# Side-chain swaps in a minibinder for a DUF3224 protein

The target is a DUF3224 domain-containing protein from Pseudoteredinibacter isoporae.

Target sequence: MALTINAQVQVQQWDEHEYMEGTNIHKQSQADIKQRYSGDLEGSSELRYLMSYPDETQAKFVGFEHVSGDWQGKPFGLVLEHHGEFKNGVASSQFEVLSASGAFAHHLGHGRFAAGKGGSFSFELELEER

Starting binder sequence: QELHFNPRDVARLSFMAATSGAAQNPEFQRLFKEFQELFKKLRHGRDGEDSDELRKKLQELFRELKRIAREVMERNRREEERRERQ

In silico complex, binder last:
Amino acid sequence: MALTINAQVQVQQWDEHEYMEGTNIHKQSQADIKQRYSGDLEGSSELRYLMSYPDETQAKFVGFEHVSGDWQGKPFGLVLEHHGEFKNGVASSQFEVLSASGAFAHHLGHGRFAAGKGGSFSFELELEER
Amino acid sequence: QELHFNPRDVARLSFMAATSGAAQNPEFQRLFKEFQELFKKLRHGRDGEDSDELRKKLQELFRELKRIAREVMERNRREEERRERQ
Repeated sequence: MALTINAQVQVQQWDEHEYMEGTNIHKQSQADIKQRYSGDLEGSSELRYLMSYPDETQAKFVGFEHVSGDWQGKPFGLVLEHHGEFKNGVASSQFEVLSASGAFAHHLGHGRFAAGKGGSFSFELELEER
Repeated sequence: QELHFNPRDVARLSFMAATSGAAQNPEFQRLFKEFQELFKKLRHGRDGEDSDELRKKLQELFRELKRIAREVMERNRREEERRERQ
């Protein structure tokens, strides 16, 4: 049985630090981000991305996000593995569900997000039982 | 200790601003446009005192842009807390 979940995301904190210091090159950084979910999911998340900036317009990032909250009044938890990019003014990611608890404890899934088009940050998650 | 601008700092600001919604803030938009214009001047300019002054201005704008983005995110948090309390 397949389940499609749509939510909006709001960034609430963004702390980014270079981990290759002391040079003229700021290629690599780590971002710790806190977010709020609304819509089909009501909750919050904490995540960490490793960032690579190939040039002045683009980024590539990978990382893990821990989401917790309520779906249809039932508590849930998710750990998401992100692979994303910032390109043409839009941040986007394809992600996999690494683990799930509560309402989603017996589900597998994947999804995507896109942020920056008109100020929106949309999130779509596809879950399948087992 | 020196703070240095890297062309990739433009991407870093843009990414954070797009994702956080700060890119929709009018003050952010205005200062980011000024930042981009000064950055173009630095790339086309020659080394010297003019270049050092441009680097200082870029550093100041970078800090201000980060400050505005943090304020946008803090306002978002306060609005969410108010909604939770009704």

All structures and outcomes described here were predicted by computation, and none was measured.

## Trial 1: Arg8 to Ile, Phe39 to Met

Swapping binder Arg8 to Ile and Phe39 to Met left predicted binding about level with the parent, the best design so far. In helix 1, Arg8 had hydrogen-bonded to the backbone of target Tyr53 and Pro54. Ile cannot make those bonds, but it still lay against target Tyr53 and Asp55 and added Lys27. Binder Phe39, in helix 2, had only grazed the target, so little was at stake there. The parent stayed.

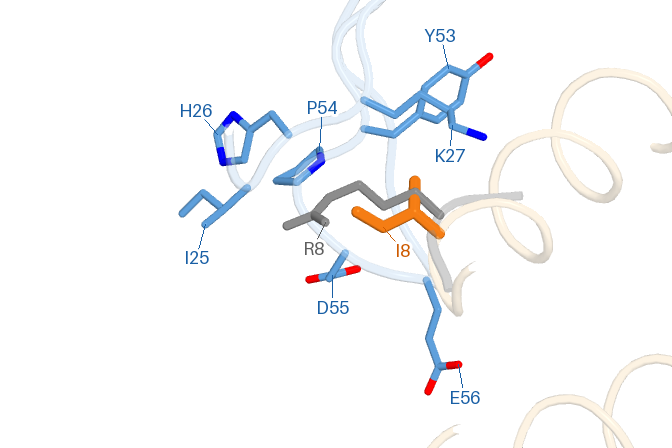
Binder Arg8 to Ile near target Lys27, Tyr53 and Asp55, with the old side chain gray, the new one orange and target residues blue. Throughout, dashed lines are the polar contacts of just the one model drawn; the description keeps to bonds found in a majority of the models.

## Trial 2: Arg8 to Val, Thr19 to Trp

With binder Arg8 to Val and Thr19 to Trp, predicted binding was weaker, and the pair was dropped. Val8 lost the backbone hydrogen bonds and the contact with target Asp55. In helix 1, Thr19 had touched target Trp14 and Phe121. Trp kept the first, reached Tyr49, Phe61, Ala91 and Phe113, and hydrogen-bonded to Gln35. Its bulk may have cost more than those contacts returned, or the short Val may have been responsible.

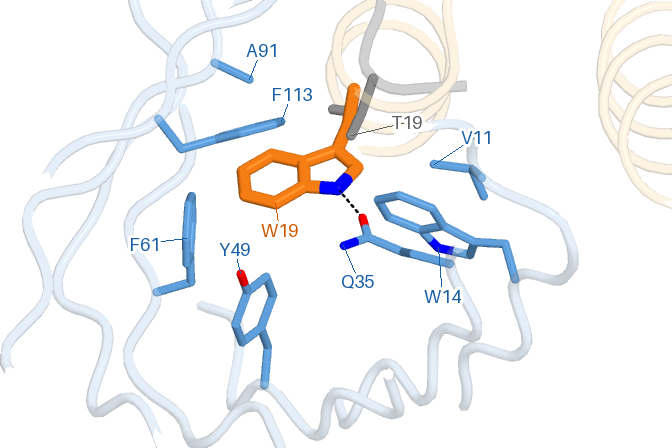
Binder Thr19 to Trp among target Trp14, Gln35, Tyr49 and Phe113.

## Trial 3: Pro7 to Gly, Met73 to Tyr

Binder Pro7 to Gly and Met73 to Tyr made predicted binding far weaker. The variant could not be placed reliably on the target and was discarded. In the parent, Pro7 sat in a loop against target Glu56, while Met73, in helix 3, lay along the target strand from Val11 to Trp14. Gly may have loosened the loop, or a rigid ring may have fitted the strand poorly.

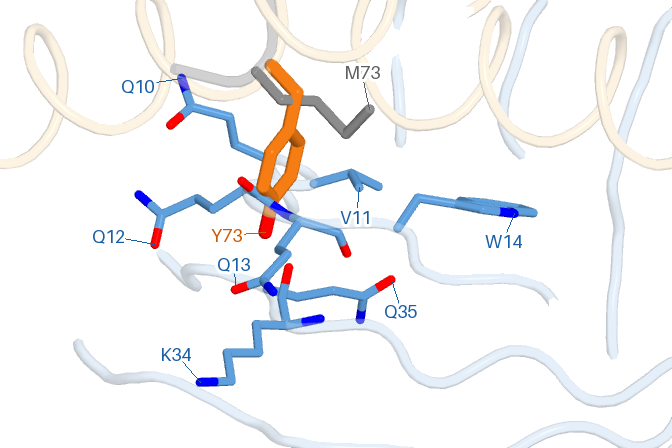
Binder Met73 to Tyr beside target Val11 to Trp14, with the variant laid onto the parent's pose.

## Trial 4: Phe15 to Met, Asn76 to Gln

Predicted binding hardly moved with binder Phe15 to Met and Asn76 to Gln, so the parent stood. Phe15, in helix 1, had nestled among target Trp14, Met51, Ala59, Phe61, Phe86 and Ala91. Met reached all but Ala59, suggesting that this nonpolar patch did not require a ring. In helix 3, Gln76 touched target Gln10 as Asn had.

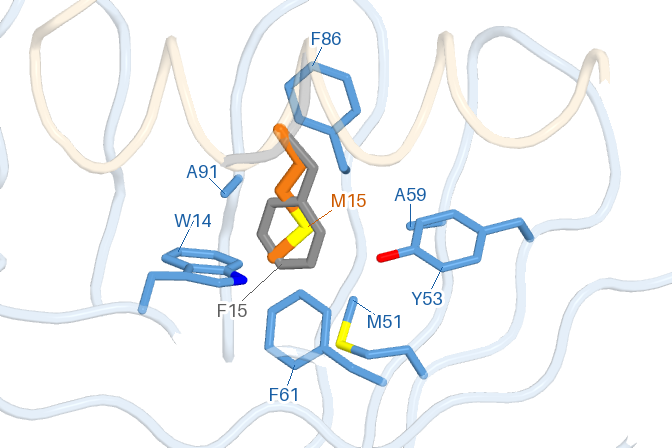
Binder Phe15 to Met amid target Trp14, Met51, Phe61 and Phe86.

## Trial 5: Arg77 to Lys, Glu80 to Asp

Binder Arg77 to Lys and Glu80 to Asp, both in helix 3, gave much the same predicted binding and were not kept. Lys77 still touched target Gln12 but lost the hydrogen bond to its backbone. Asp80 preserved the salt bridge to target Arg36 and added a hydrogen bond to Gln12. Both swaps conserved charge, which may explain the tolerance.

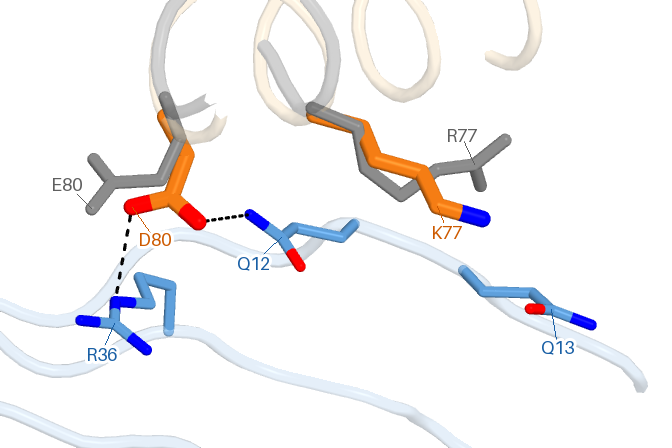
Binder Arg77 to Lys and Glu80 to Asp near target Gln12 and Arg36.

## Trial 6: Asp9 to Tyr, Thr19 to Met

After binder Asp9 to Tyr and Thr19 to Met, predicted binding was stronger, and this variant became the parent. In helix 1, Tyr9 replaced a like-charge encounter with target Glu18 by a hydrogen bond. Met19 kept target Trp14 and Phe121 and extended to Val11, Ala91 and Phe113. Relieving repulsion and filling a nonpolar pocket with a flexible chain could both have helped, and the trial did not separate them.

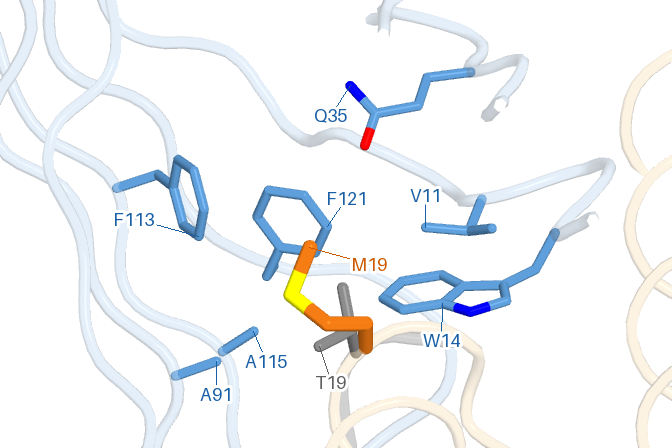
Binder Thr19 to Met among target Val11, Trp14, Ala91, Phe113 and Phe121.

## Trial 7: Phe15 to Gln, Met19 to Leu

Binder Phe15 to Gln with Met19 to Leu left predicted binding far weaker. No dependable placement emerged, and the parent remained. Both original side chains had rested on the nonpolar surface around target Trp14. Burying a polar amide there would probably be costly, although branched Leu may also have fitted worse than Met.

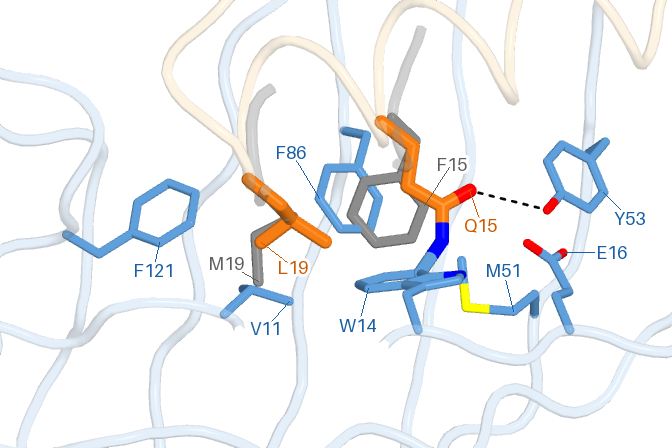
Binder Phe15 to Gln and Met19 to Leu near target Trp14, Met51, Phe86 and Phe121.

## Trial 8: Arg77 to Glu, Glu80 to Ser

There was no clear change in predicted binding from binder Arg77 to Glu and Glu80 to Ser, and neither carried forward. Glu77 touched target Gln12 despite the reversed charge. Ser80 gave up the salt bridge to target Arg36 but also ended a like-charge approach to target Glu42, so the effects may have offset each other.

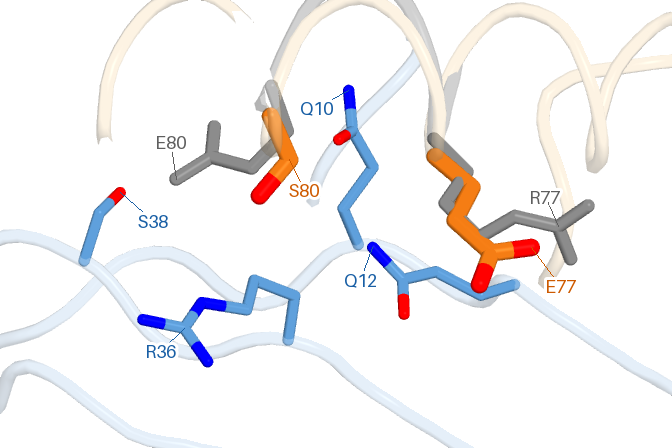
Binder Arg77 to Glu and Glu80 to Ser near target Gln10, Gln12 and Arg36.

## Trial 9: Arg8 to Tyr, Glu84 to Asp

Swapping binder Arg8 to Tyr and Glu84 to Asp kept predicted binding roughly steady, leaving the parent in place. Tyr8 lost the backbone hydrogen bonds but lay against target Lys27, Ser29 and Tyr53. As with Ile, packing may have compensated. In helix 3, Asp84 retained the salt bridge to target Arg36.

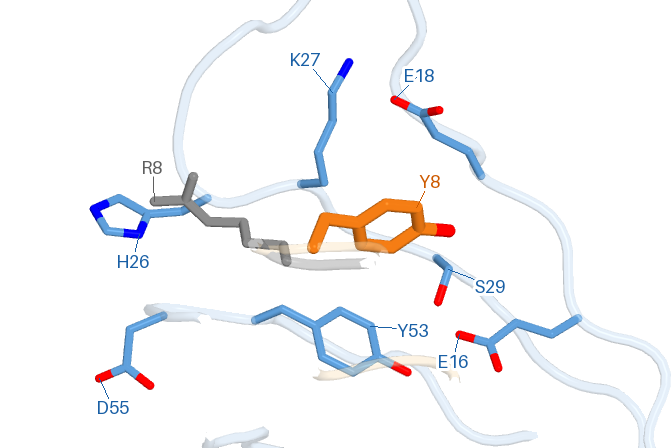
Binder Arg8 to Tyr beside target Lys27, Ser29 and Tyr53.

## Trial 10: Ala11 to Gly, Met19 to Tyr

Predicted binding was weaker with binder Ala11 to Gly and Met19 to Tyr, and both were set aside. Gly11 kept the backbone hydrogen bond to target Glu56 but lost Ala's packing against Glu56 and Thr57. Tyr19 added hydrogen bonds to target Gln35 and Tyr49, while binder Arg8 lost its hold on target Tyr53. A large ring at 19 may have shifted helix 1, though Gly could also have destabilized it.

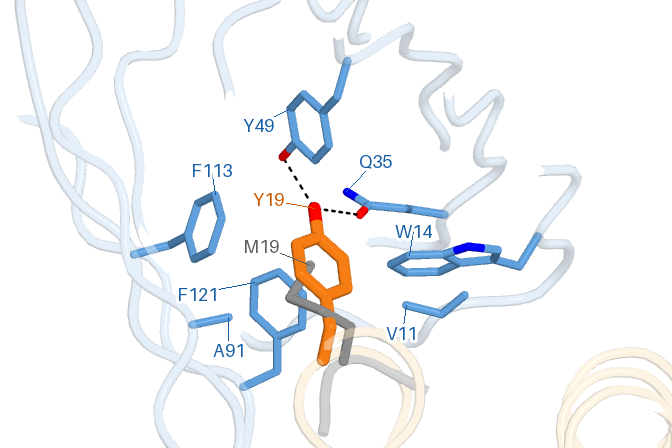
Binder Met19 to Tyr among target Trp14, Gln35, Tyr49 and Phe113.

## Trial 11: Ala18 to Glu, Glu80 to Thr

Binder Ala18 to Glu and Glu80 to Thr made little difference to predicted binding and were not adopted. In helix 1, the new Glu touched target Phe86 as Ala had. Thr80 traded the salt bridge with target Arg36 for a hydrogen bond to Gln10, again suggesting that the bridge was dispensable.

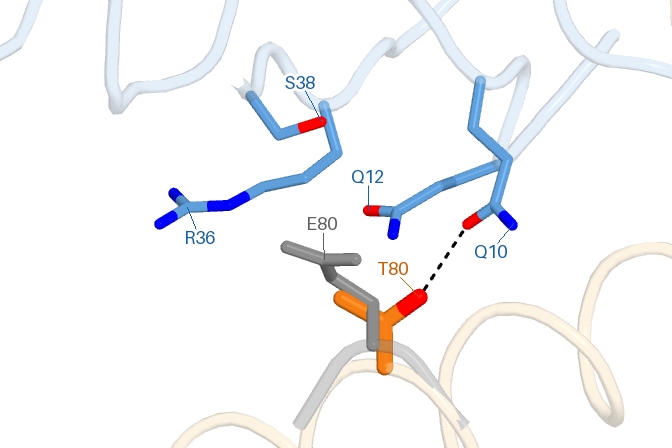
Binder Glu80 to Thr near target Gln10 and Arg36.

## Trial 12: Val10 to Gly, Glu80 to Ser

Binder Val10 to Gly with Glu80 to Ser gave stronger predicted binding and a new parent. Position 10, in helix 1, only brushed target Glu56 before and after, and Ser80 again shed both the salt bridge and the repulsion. Elsewhere, binder Asn6 gained hydrogen bonds to target Glu18 and the backbone of His26, while binder Tyr9 lost its bond to Glu18. Gly may have let the nearby loop resettle, but the swapped residues' own contacts did not explain the gain.

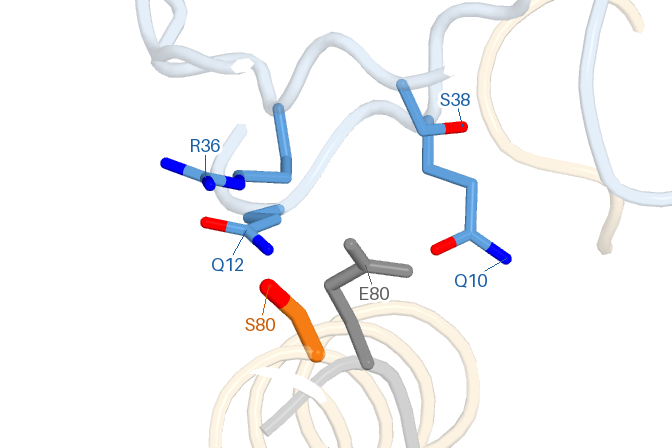
Binder Glu80 to Ser near target Gln10, Gln12 and Arg36.

## Trial 13: Arg8 to Ala, Asn76 to Arg

With binder Arg8 to Ala and Asn76 to Arg, predicted binding was weaker, so the parent held. Arg8 had spanned target His26, Lys27, Tyr53 and Asp55, whereas Ala reached only Tyr53 and made no hydrogen bonds. Arg76 exchanged a bond to the backbone of target Val11 for one to Gly119. Lost coverage at position 8 was a plausible cause.

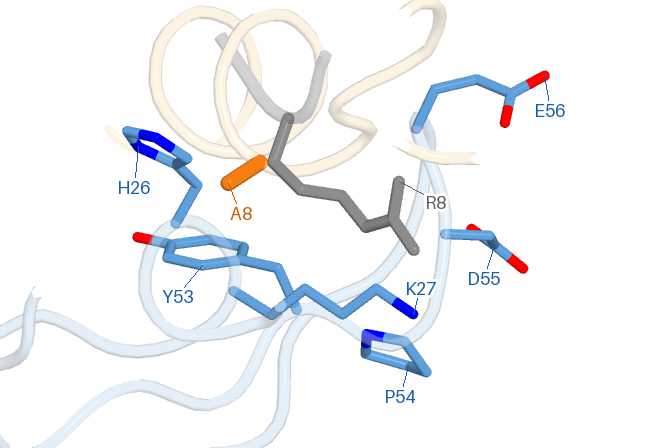
Binder Arg8 to Ala near target His26, Lys27, Tyr53 and Asp55.

## Trial 14: Ser20 to Thr, Asn76 to Arg

Binder Ser20 to Thr and Asn76 to Arg left predicted binding about the same, and the parent was retained. In helix 1, Thr20 touched target Val11 as Ser had. Arg76 lay against target Gln10 without Asn's backbone bond. Its tolerance here pointed toward Ala8 as the liability in the previous trial.

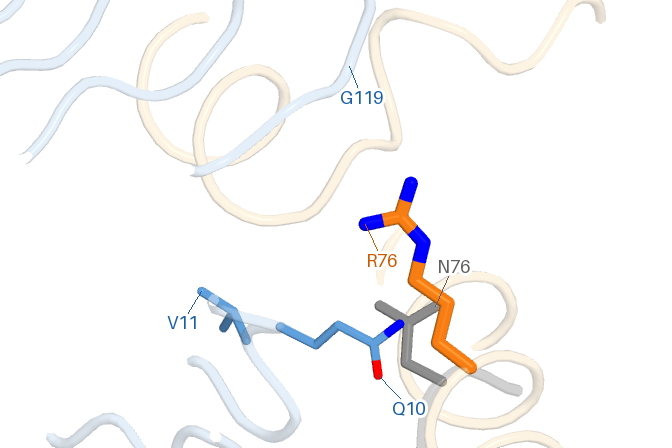
Binder Asn76 to Arg near target Gln10, Val11 and Gly119.

## Trial 15: Ser14 to Gly, Asn76 to Arg

Predicted binding stayed near the parent's with binder Ser14 to Gly and Asn76 to Arg, and neither was kept. Gly14 reduced helix 1's contact with target Phe86 to a light touch, and Arg76 again met target Gln10. Neither Ser's packing nor Asn's hydrogen bond appeared essential.

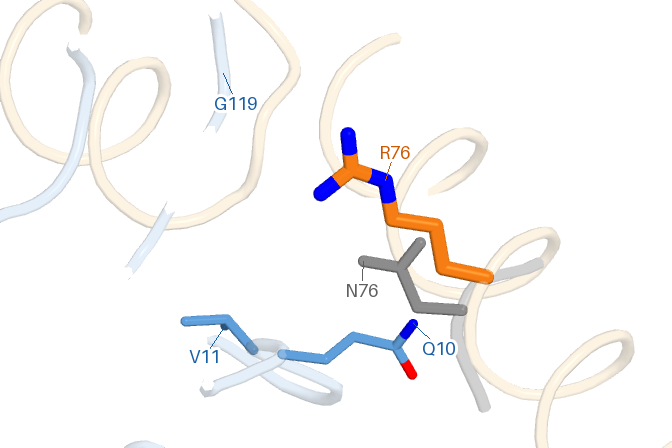
Binder Asn76 to Arg beside target Gln10, with Val11 and Gly119 also drawn.

## Trial 16: Pro7 to Lys, Met73 to Phe

Swapping binder Pro7 to Lys and Met73 to Phe made predicted binding far weaker, and the variant was dropped. Lys7 touched target Glu56 where Pro had touched His26, and binder Asn6 lost its bonds to target Glu18 and His26. Phe73 met the same strand residues as Met, so its contacts revealed no fault. As in trial 3, losing Pro7 and placing a ring at 73 could not be told apart.

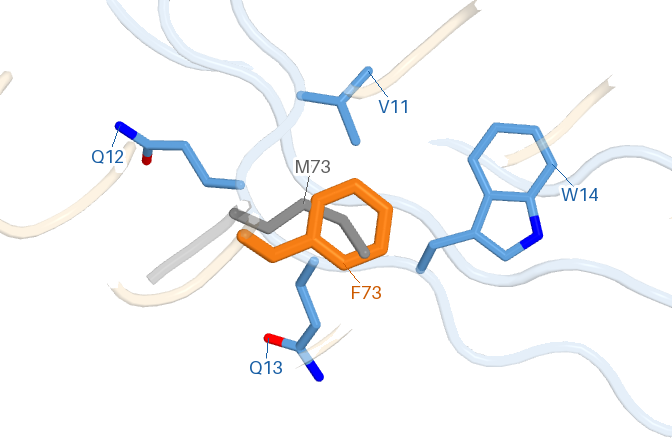
Binder Met73 to Phe along target Val11, Gln12, Gln13 and Trp14.

## Trial 17: Ala11 to Val, Phe15 to Lys

Binder Ala11 to Val and Phe15 to Lys yielded far weaker predicted binding, leaving the parent unchanged. Lys15 formed a salt bridge with target Glu16 and a hydrogen bond to Tyr53 but withdrew from Phe61 and Ala91. The new Val extended to target Gln58 and Phe86 and lost the backbone bond to Glu56. Charge in the nonpolar patch was a likely cost, possibly compounded by crowding at 11.

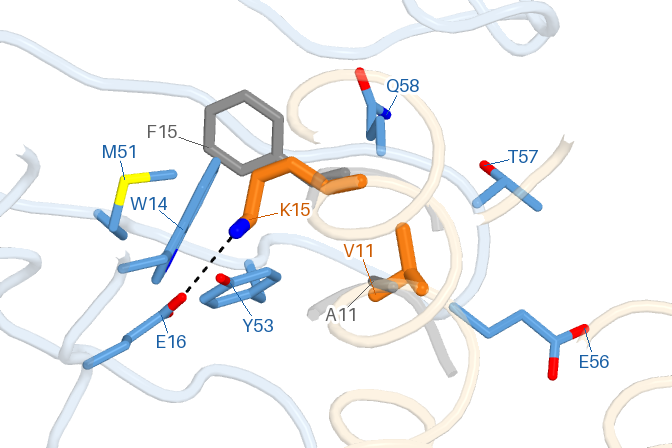
Binder Ala11 to Val and Phe15 to Lys near target Trp14, Glu16, Tyr53 and Glu56.

## The final design

The best design came from trial 12 and carried Asp9 to Tyr, Val10 to Gly, Thr19 to Met and Glu80 to Ser. Its interface was modelled with confidence, and its predicted binding was stronger than the starting binder's.

Final binder sequence: QELHFNPRYGARLSFMAAMSGAAQNPEFQRLFKEFQELFKKLRHGRDGEDSDELRKKLQELFRELKRIAREVMERNRRESERRERQ

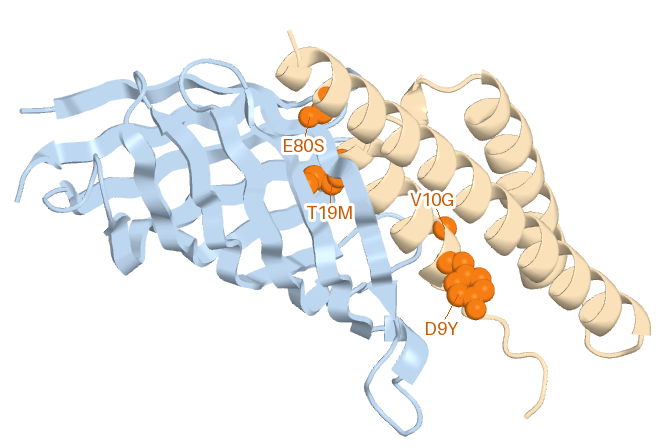
The final complex, with the target pale blue, the binder pale orange and side chains that differ from the start as orange spheres.

## What this target wants from a binder

Because swaps came in pairs, preferences at single positions remain inferences. The predictions favor a nonpolar face on binder helix 1 against target Trp14, Phe61, Phe86 and Phe113, with Phe or Met at 15 and Met at 19. They disfavor variants with Gln or Lys at 15, or Trp or Tyr at 19, even where new polar contacts formed.

Nearby, the predictions favor Ala at binder position 11 and a substantial side chain at 8, such as Arg, Ile or Tyr, over Val or Ala. Uncharged Tyr9 facing target Glu18 and Gly10 each belonged to a favored pair. Binder Arg12 formed salt bridges with target Glu16 and Glu18 but was never varied.

The predictions also favor keeping binder Pro7 in the loop and Met73 along the target's Val11 to Trp14 strand, since replacing them together was very costly both times. Binder positions 76, 77 and 80 accepted varied polar side chains, and the salt bridge from position 80 to target Arg36 appeared optional.